Designing a minibinder against a clostridial HAD family phosphatase

The target was a HAD family phosphatase from Clostridia.

Target sequence: MAIKLIALDIDGTVADGENNVSLENERAIKKAMERGVQIALVTGRHRDGLKKVMDVLGLDFKTPLVLNNGALIYWQGELIWEDLITPKEADGVIKFSGKMPDVAIVIFRAEDIEMYCGPLVNKEWLLDRLSAFEVNPKKVAKSPDELTRENVAKIMLVVESGERALEIYSIWPKELSSLKRTRSYPYLCEINSGTCDKGRGIKILCEKIGVLPEEVLAVGDGESDVPMLSFAKNAVFVRHFDWLPKLPPHVEVTPKEYRHTGAAWAIEKYIDLFE

Starting binder sequence: MDFEEFLKERFSEEDAKRLIEFMQDSDEGYFILESAAYMLSNAKSDKDIEEVYNMIKIVLKYYL

Predicted structure:
């Protein structure tokens, strides 16, 4: 069957650690679009964090989007699905993390971003990190109690080191164990609803737009992408280092030298299935 | 430098073996160590390398 949709993770697949899209990836993705193939972005990022990548690729916000690790799904510019952290769960995370003076708490909703900054957080460092990811909170709480618990798509705990982030996860409360924990970067602890994942997100999107798994090429580089790669009949894992997660047998793996051009490699691998 | 090679070089033979087994034999191991491996592959300074080393020490302490 011909490929009608390419589902792309962003970080480590389309873009590097400095939010740059390689020329090879840009050219290959645009070539696929010129052949009438739709692009969907399937990412941990919030909608605000897509601007640079979408500008480079010539995509607009009518592009199909699976955002915040599957918590928010957009089609034709409209929010068509939410998989949210409950207010009780959000309260639990905020109370747990709000006791830690070195943690910043960032709350992502479809409509806004809200932040609380612990008293020992290095604010200049924090603002630099948030700016690099295009995260611009419009609401700044003066205490953890002021953070809004409603309509939460993702909570992001920001610390100054990967060591500290791993410590936080090592003492994660049992009563919050139903929440999904992910990490886009070493100094982040990202939290989603327990049912949230990229595979479920792309499945819902494809059902809405009328695309079958056999008509999808999925490309990702991390453990969080495996559900999406499992869903799609055509799938590529972009390899960055010497070992792999458990991958379904149909998933093709890039050579390591293509770590910055992995989307291009995947498109060229499957070019004969494009119409 | 390869992540497995880094483990064998910077940690005791016993600890490197435990870390490699954790990485290969559990879904949790890949999740926990994925970001450290990714950081090593992008390391540009001795500070970056030291951070990777310190992250792995936390894994030995709390996850193993």
């Amino acid at each position: 069957m011909a490929i009608k949709l390419i589902a792309l993770d962003i970080d480590g697949t389309v873009a590097d650690g400095e939010n740059n899209v390689s020329l090879e990836n840009e050219r290959a993705i645009k070539k696929a679009m010129e052949r009438g193939v739709q692009i969907a972005l399937v990412t941990g990022r919030h909608r605000d964090g897509l601007k640079k990548v979408m500008d480079v690729l010539g995509l607009d916000f009518k592009t199909p989007l699976v955002l915040n690790n599957g918590a928010l799904i957009y089609w034709q510019g409209e929010l068509i699905w939410e998989d949210l952290i409950t207010p009780k769960e959000a309260d639990g995370v905020i109370k747990f993390s709000g006791k830690m003076p070195d943690v910043a708490i960032v709350i992502f909703r479809a409509e806004d971003i809200e932040m609380y900054c612990g008293p020992l957080v290095n604010k200049e460092w924090l603002l630099d990190r948030l700016s690099a990811f295009e995260v611009n909170p419009k609401k700044v709480a003066k205490s953890p109690d002021e953070l809004t618990r409603e309509n939460v798509a993702k909570i992001m705990l920001v610390v100054e080191s990967g060591e500290r982030a791993l410590e936080i996860y090592s003492i994660w409360p049992k009563e919050l164990s139903s929440l999904k924990r992910t990490r886009s970067y070493p100094y982040l602890c990202e939290i989603n609803s327990g049912t949230c994942d990229k595979g479920r997100g792309i499945k819902i999107l494809c059902e809405k737009i009328g695309v079958l798994p056999e008509e999808v090429l999925a490309v990702g580089d991390g453990e969080s992408d495996v559900p999406m790669l499992s869903f799609a009949k055509n799938a590529v894992f972009v390899r960055h280092f010497d070992w792999l997660p458990k991958l379904p047998p149909h998933v093709e793996v890039t050579p390591k030298e293509y770590r910055h051009t992995g989307a291009a490699w995947a498109i060229e691998k499957y070019i004969d299935l494009f119409e | 430098m390869d992540f497995e090679e880094f483990l064998k070089e910077r940690f005791s033979e016993e600890d490197a073996k435990r870390l490699i087994e954790f990485m290969q034999d559990s879904d949790e191991g890949y999740f926990i160590l994925e970001s450290a491996a990714y950081m090593l592959s992008n390391a540009k300074s001795d500070k970056d390398i030291e951070e990777v080393y310190n992250m792995i020490k936390i894994v030995l302490k709390y996850y193993l």

All structures and binding effects described here were predicted by computation, and none was measured.

Trial 1. Y30L, S35N, Y38N and E51Y together greatly reduced predicted binding, and the starting binder remained the working design. Binder Y30 had lain against target E223, F241, W243, L244 and P245, and binder Y38 against target H240 and F241. Binder S35 and E51 had hydrogen-bonded to target R183 and the G162 backbone, respectively. The variant could not be placed reliably. Losing both aromatic rings may have mattered, but no substitution was isolated.

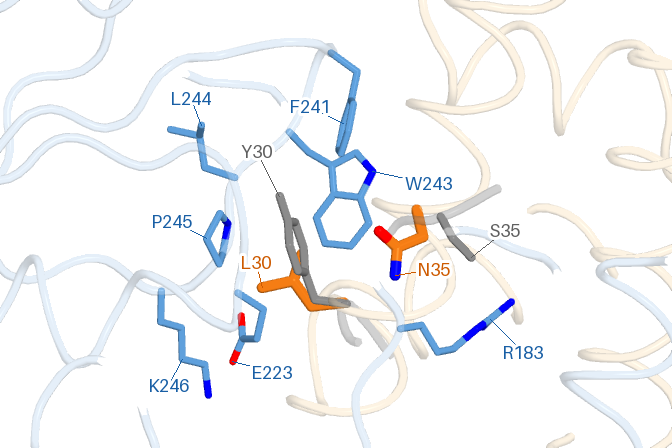
Y30L and S35N laid onto the earlier pose near target R183, E223, F241 and W243, with old side chains gray, new ones orange and target residues blue. In every panel, a dashed line is a polar contact in that particular model; a bond that most other predictions lack is treated as absent in the text.

Trial 2. With A37V alone, the modelled interface deteriorated sharply. Binder A37, in helix 3, had rested against target F241, and the variant had no dependable pose. Branched valine may have been too bulky there, or less suited to the helix.

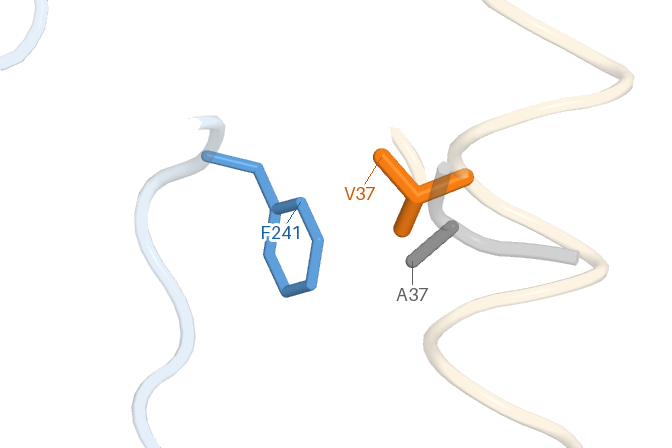
A37V beside target F241.

Trial 3. E34Q reduced predicted binding. Binder E34 had touched target G222 and hydrogen-bonded to the backbone of target E223. A carboxylate accepts hydrogen bonds from backbone NH groups more strongly than a neutral amide does, a possible explanation, although the variant's placement was uncertain.

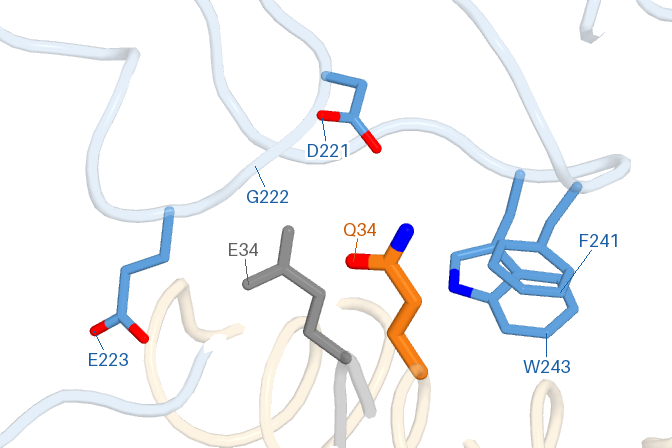
E34Q near target D221, G222 and E223.

Trial 4. E51L caused a large fall in predicted binding. Binder E51, in helix 4, had hydrogen-bonded to the backbone of target G162, which a leucine side chain cannot do. No reliable pose emerged, but the result suggested a preference for a polar group here.

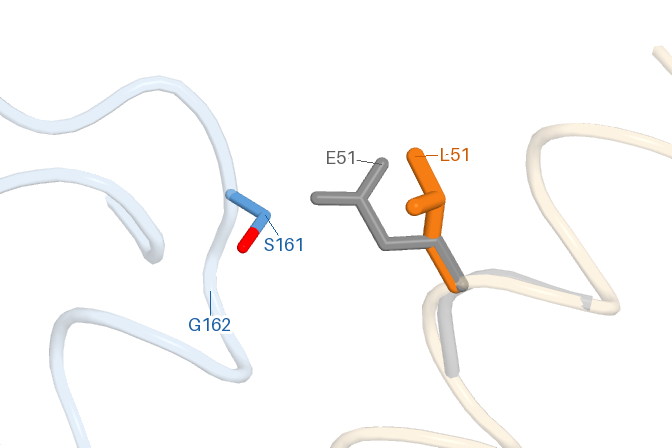
E51L laid onto the earlier pose beside target S161 and G162.

Trial 5. L33F improved the modelled interface and entered the working design. Binder L33 had made no consistent contact, whereas phenylalanine reached target F241 and W243, probably supplying a useful aromatic surface. Binder E4 and I20 also met target W243, while binder Y30 left target F241 and binder F31 exchanged target R181 for E223.

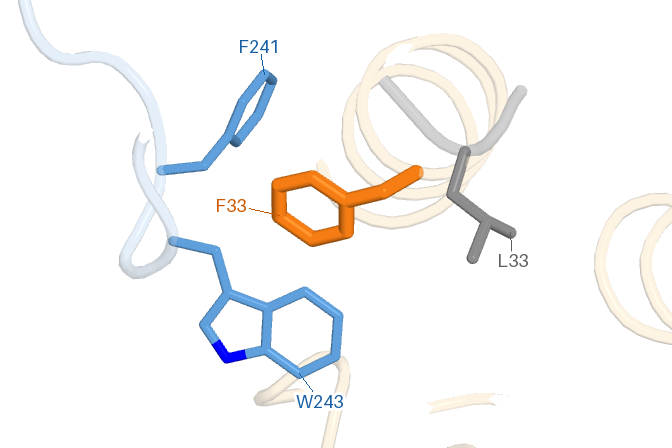
L33F with target F241 and W243.

Trial 6. S35N left predicted binding essentially unchanged and was not retained. Binder S35 by now touched only target P186. The longer asparagine also reached target R183, without evident benefit.

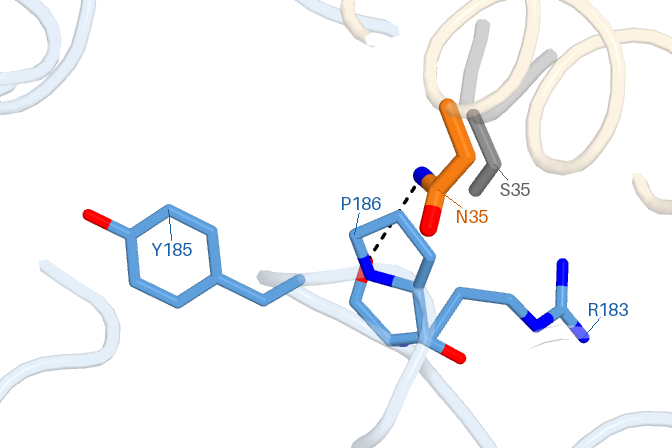
S35N near target R183, Y185 and P186.

Trial 7. When M23L, D27M, Y30R and Y62H were combined, the modelled interface deteriorated. Binder R30 formed a salt bridge with target E223, but lay near the like-charged target K246 and lacked the tyrosine's contacts with target W243, L244 and P245. Binder L23 lost target W243, M27 made no lasting contact, and H62 stayed against target S170. Diminished packing around the tryptophan may have outweighed the new charge pairing.

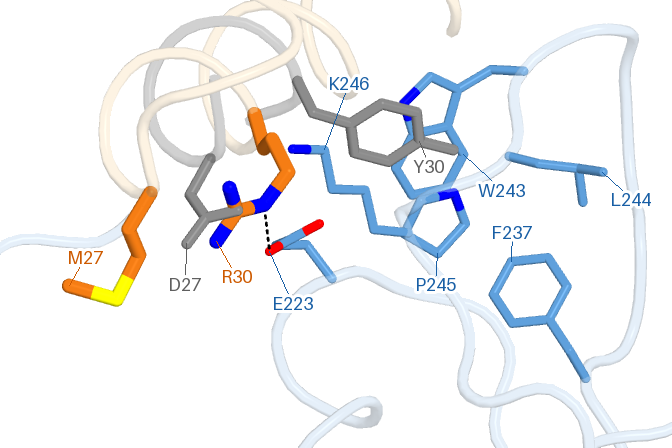
Y30R and D27M near target E223, W243, P245 and K246.

Trial 8. D2T, L19I, S26T and E34Q jointly lowered predicted binding. Binder positions 19 and 26 stayed clear of the target, and T2 removed a potential repulsion from target D242. Binder Q34 hydrogen-bonded to the target backbone at D221 instead of E223. That switch was a plausible cause, though not separable from the other changes.

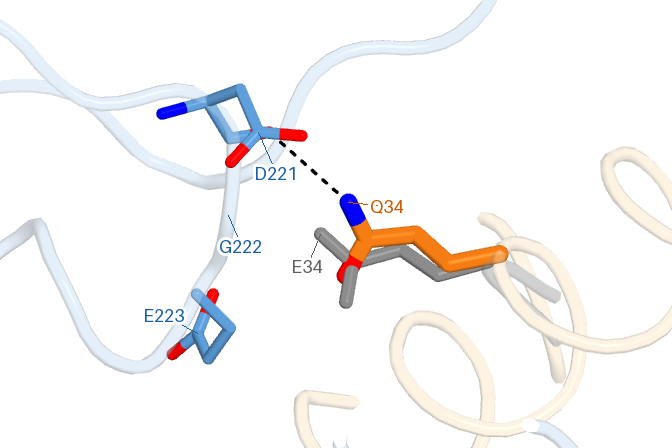
E34Q beside target D221, G222 and E223.

Trial 9. E34Q, tried alone on the working design containing F33, again reduced predicted binding. Binder Q34 bonded to the backbone of target D221, giving up the glutamate's contacts with target G222 and E223. In this setting the exchange appeared unfavorable, and it could have accounted for the preceding result.

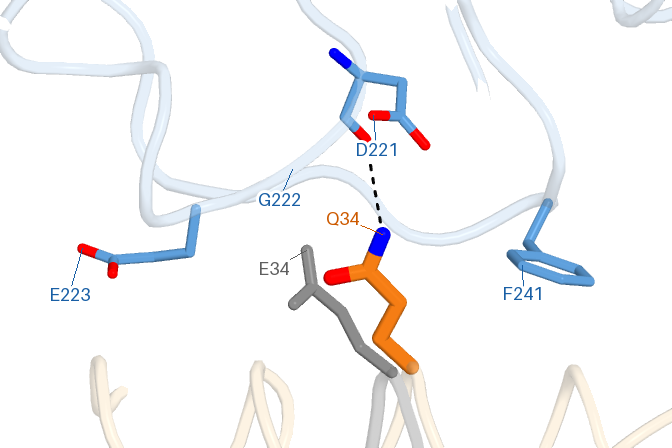
E34Q with target D221, G222, E223 and F241.

Trial 10. The combination of F3L, R10G, D27G and S35N made the modelled interface deteriorate. Binder L3 and N35 kept their predecessors' contacts with target W243 and P186, respectively, but binder E4, I20 and Q24 lost target W243. Binder G10 made no steady contact, and G27 only grazed target E223. Both glycines fell within helices and may have loosened the fold.

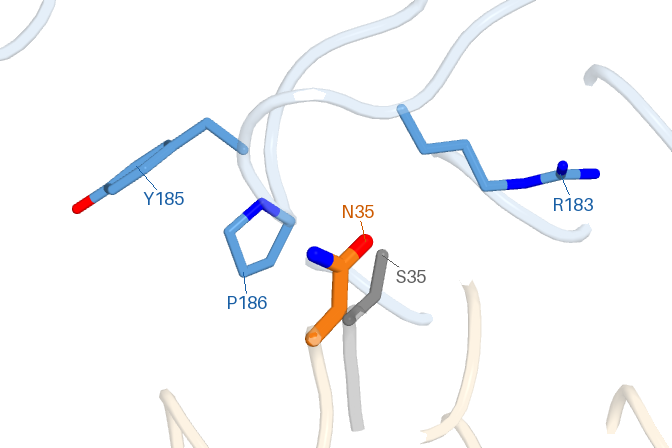
S35N beside target R183, Y185 and P186.

Trial 11. E34Q, S35N, E51D and Y63H improved predicted binding, and all passed into the working design. Binder E51 had by then lost steady contact. The shorter D51 touched target S161 and hydrogen-bonded to the backbone of target G162 and E163, despite the latter's like charge. Binder N35 bonded to the backbone of target R183, and Q34 to that of target D221. Binder H63 hydrogen-bonded to target S170 but gave up the tyrosine's contact with target L166, while binder N54 and I58 gained target E163 and E167, respectively. Since E34Q and S35N had not helped singly, the gain presumably arose from the other substitutions or from the combination.

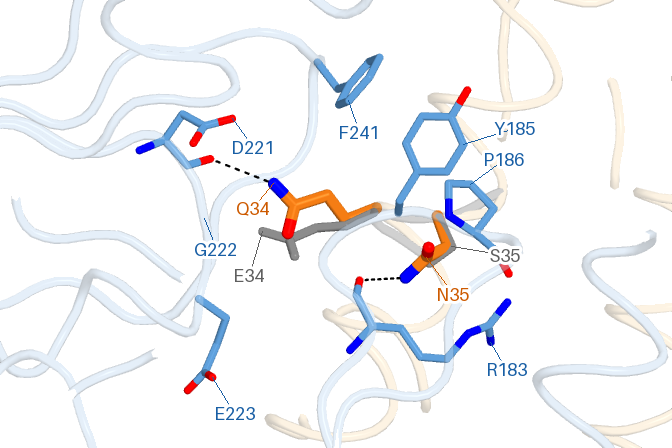
E34Q and S35N among target R183, Y185, P186, D221 and G222.

Trial 12. With F3L alone, the modelled interface improved, and the substitution was kept. Both side chains, in binder helix 1, lay against target W243, so that contact did not explain the gain. The smaller leucine may have let the binder settle differently: binder D27 hydrogen-bonded to the backbone of target K246, binder Y30 reached target F237, and binder D2 and D27 moved clear of like charges.

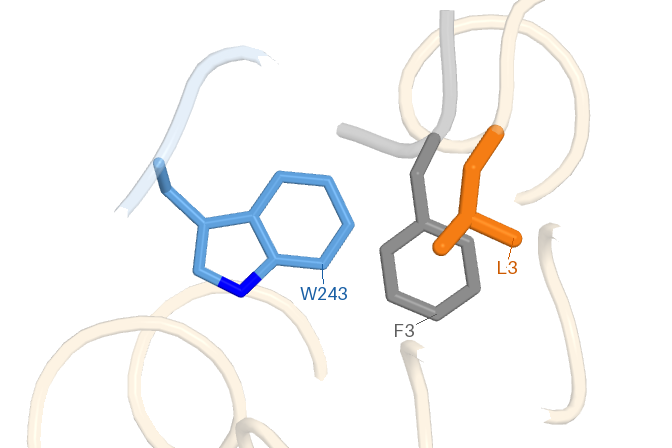
F3L beside target W243.

Trial 13. A37V, repeated on this working design, greatly reduced predicted binding. Valine still touched target F241, but binder Y30 lost target F237 and binder Y38 lost its hydrogen bond to target Y185. The extra bulk apparently disturbed neighboring contacts, consistent with trial 2.

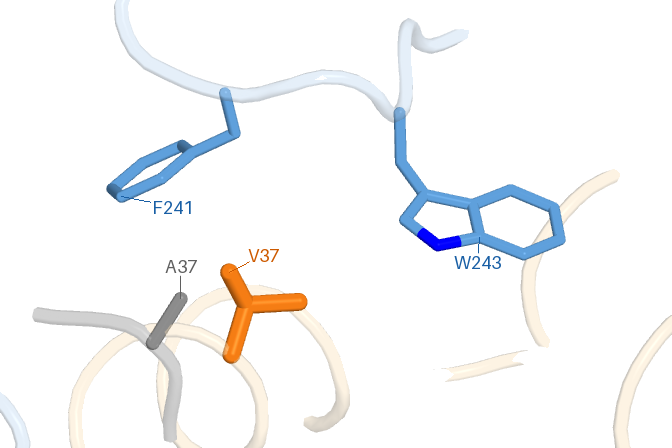
A37V near target F241 and W243.

Trial 14. After L3F, D25L, F31Y and N54H, the modelled interface deteriorated severely, leaving no credible pose. Binder F31 had nestled against target G222, E223 and P245, where an added hydroxyl might not fit. Binder N54 had touched target E163, D25 had only brushed target K246, and L3F undid the previous gain. Their separate effects remained unknown.

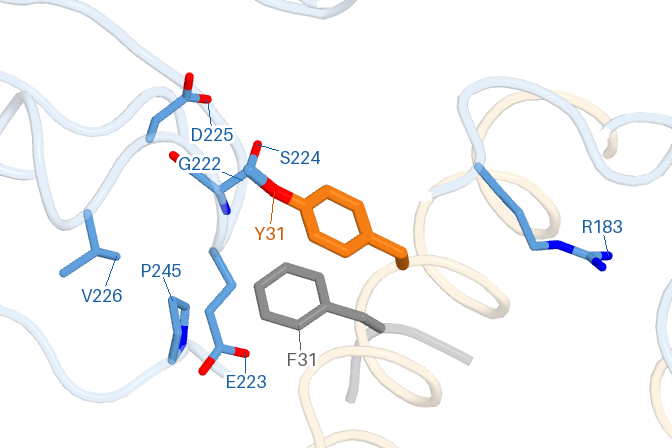
F31Y near target R183, G222, E223 and P245.

Trial 15. F31E, E50L, D51E and L64V sharply reduced predicted binding, and the variant could not be positioned with confidence. F31E replaced a packed ring with a negative charge where the binder faced acidic target E223. D51E lengthened the side chain that had bonded to the backbone of target G162 and E163. Either could have been costly, whereas binder E50 and L64 had made no consistent contact.

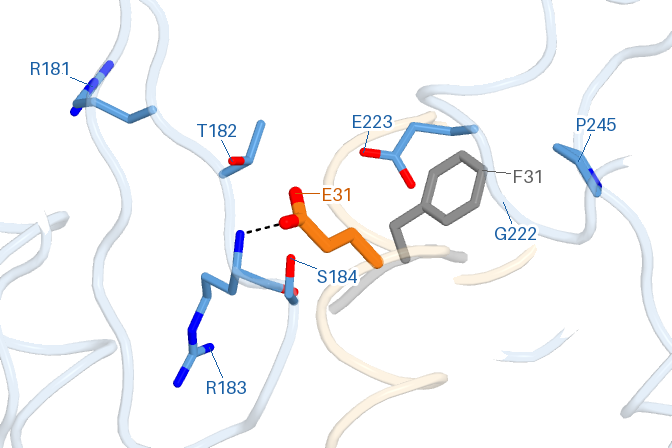
F31E near target R183, G222, E223 and P245.

The best design was that of trial 12, carrying F3L, L33F, E34Q, S35N, E51D and Y63H. Its interface was modelled with confidence, and its predicted binding was greatly improved over the start.

Final binder sequence: MDLEEFLKERFSEEDAKRLIEFMQDSDEGYFIFQNAAYMLSNAKSDKDIEDVYNMIKIVLKYHL

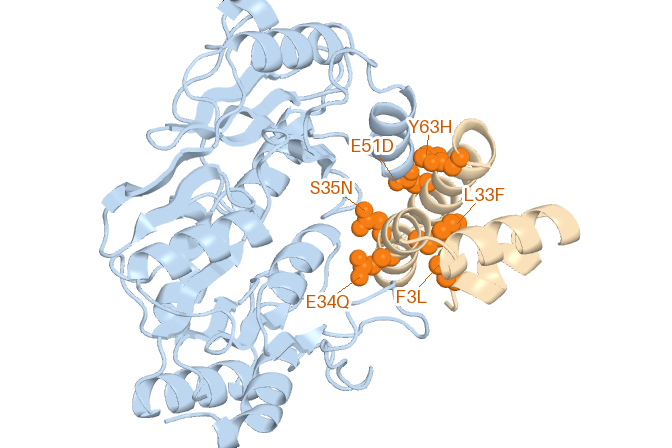
The final complex, with the target pale blue, the binder pale orange and the substituted side chains as orange spheres.

Against this target, the predictions favored hydrophobic packing around target F241, W243 and P245: leucine at binder position 3, methionine at 23, aromatic rings at 30 and 31, and a small alanine at 37. Phenylalanine at binder position 33 helped when introduced, though it held no steady contact in the final model. Binder Y38 and M39 covered target P186, and binder I32, M55 and I58 covered target L166.

The favored polar groups often met the target's backbone, with binder D51 at target G162 and E163, binder N35 at target R183, and binder Q34 at target D221. These were adopted only as a set, with binder H63 at target S170; changed alone, position 34 did better as glutamate. The predictions disfavored valine at binder position 37 and leucine at 51. Less certainly, because the changes came in groups, they argued against replacing the rings at 30 and 31 or putting glycine into the helices.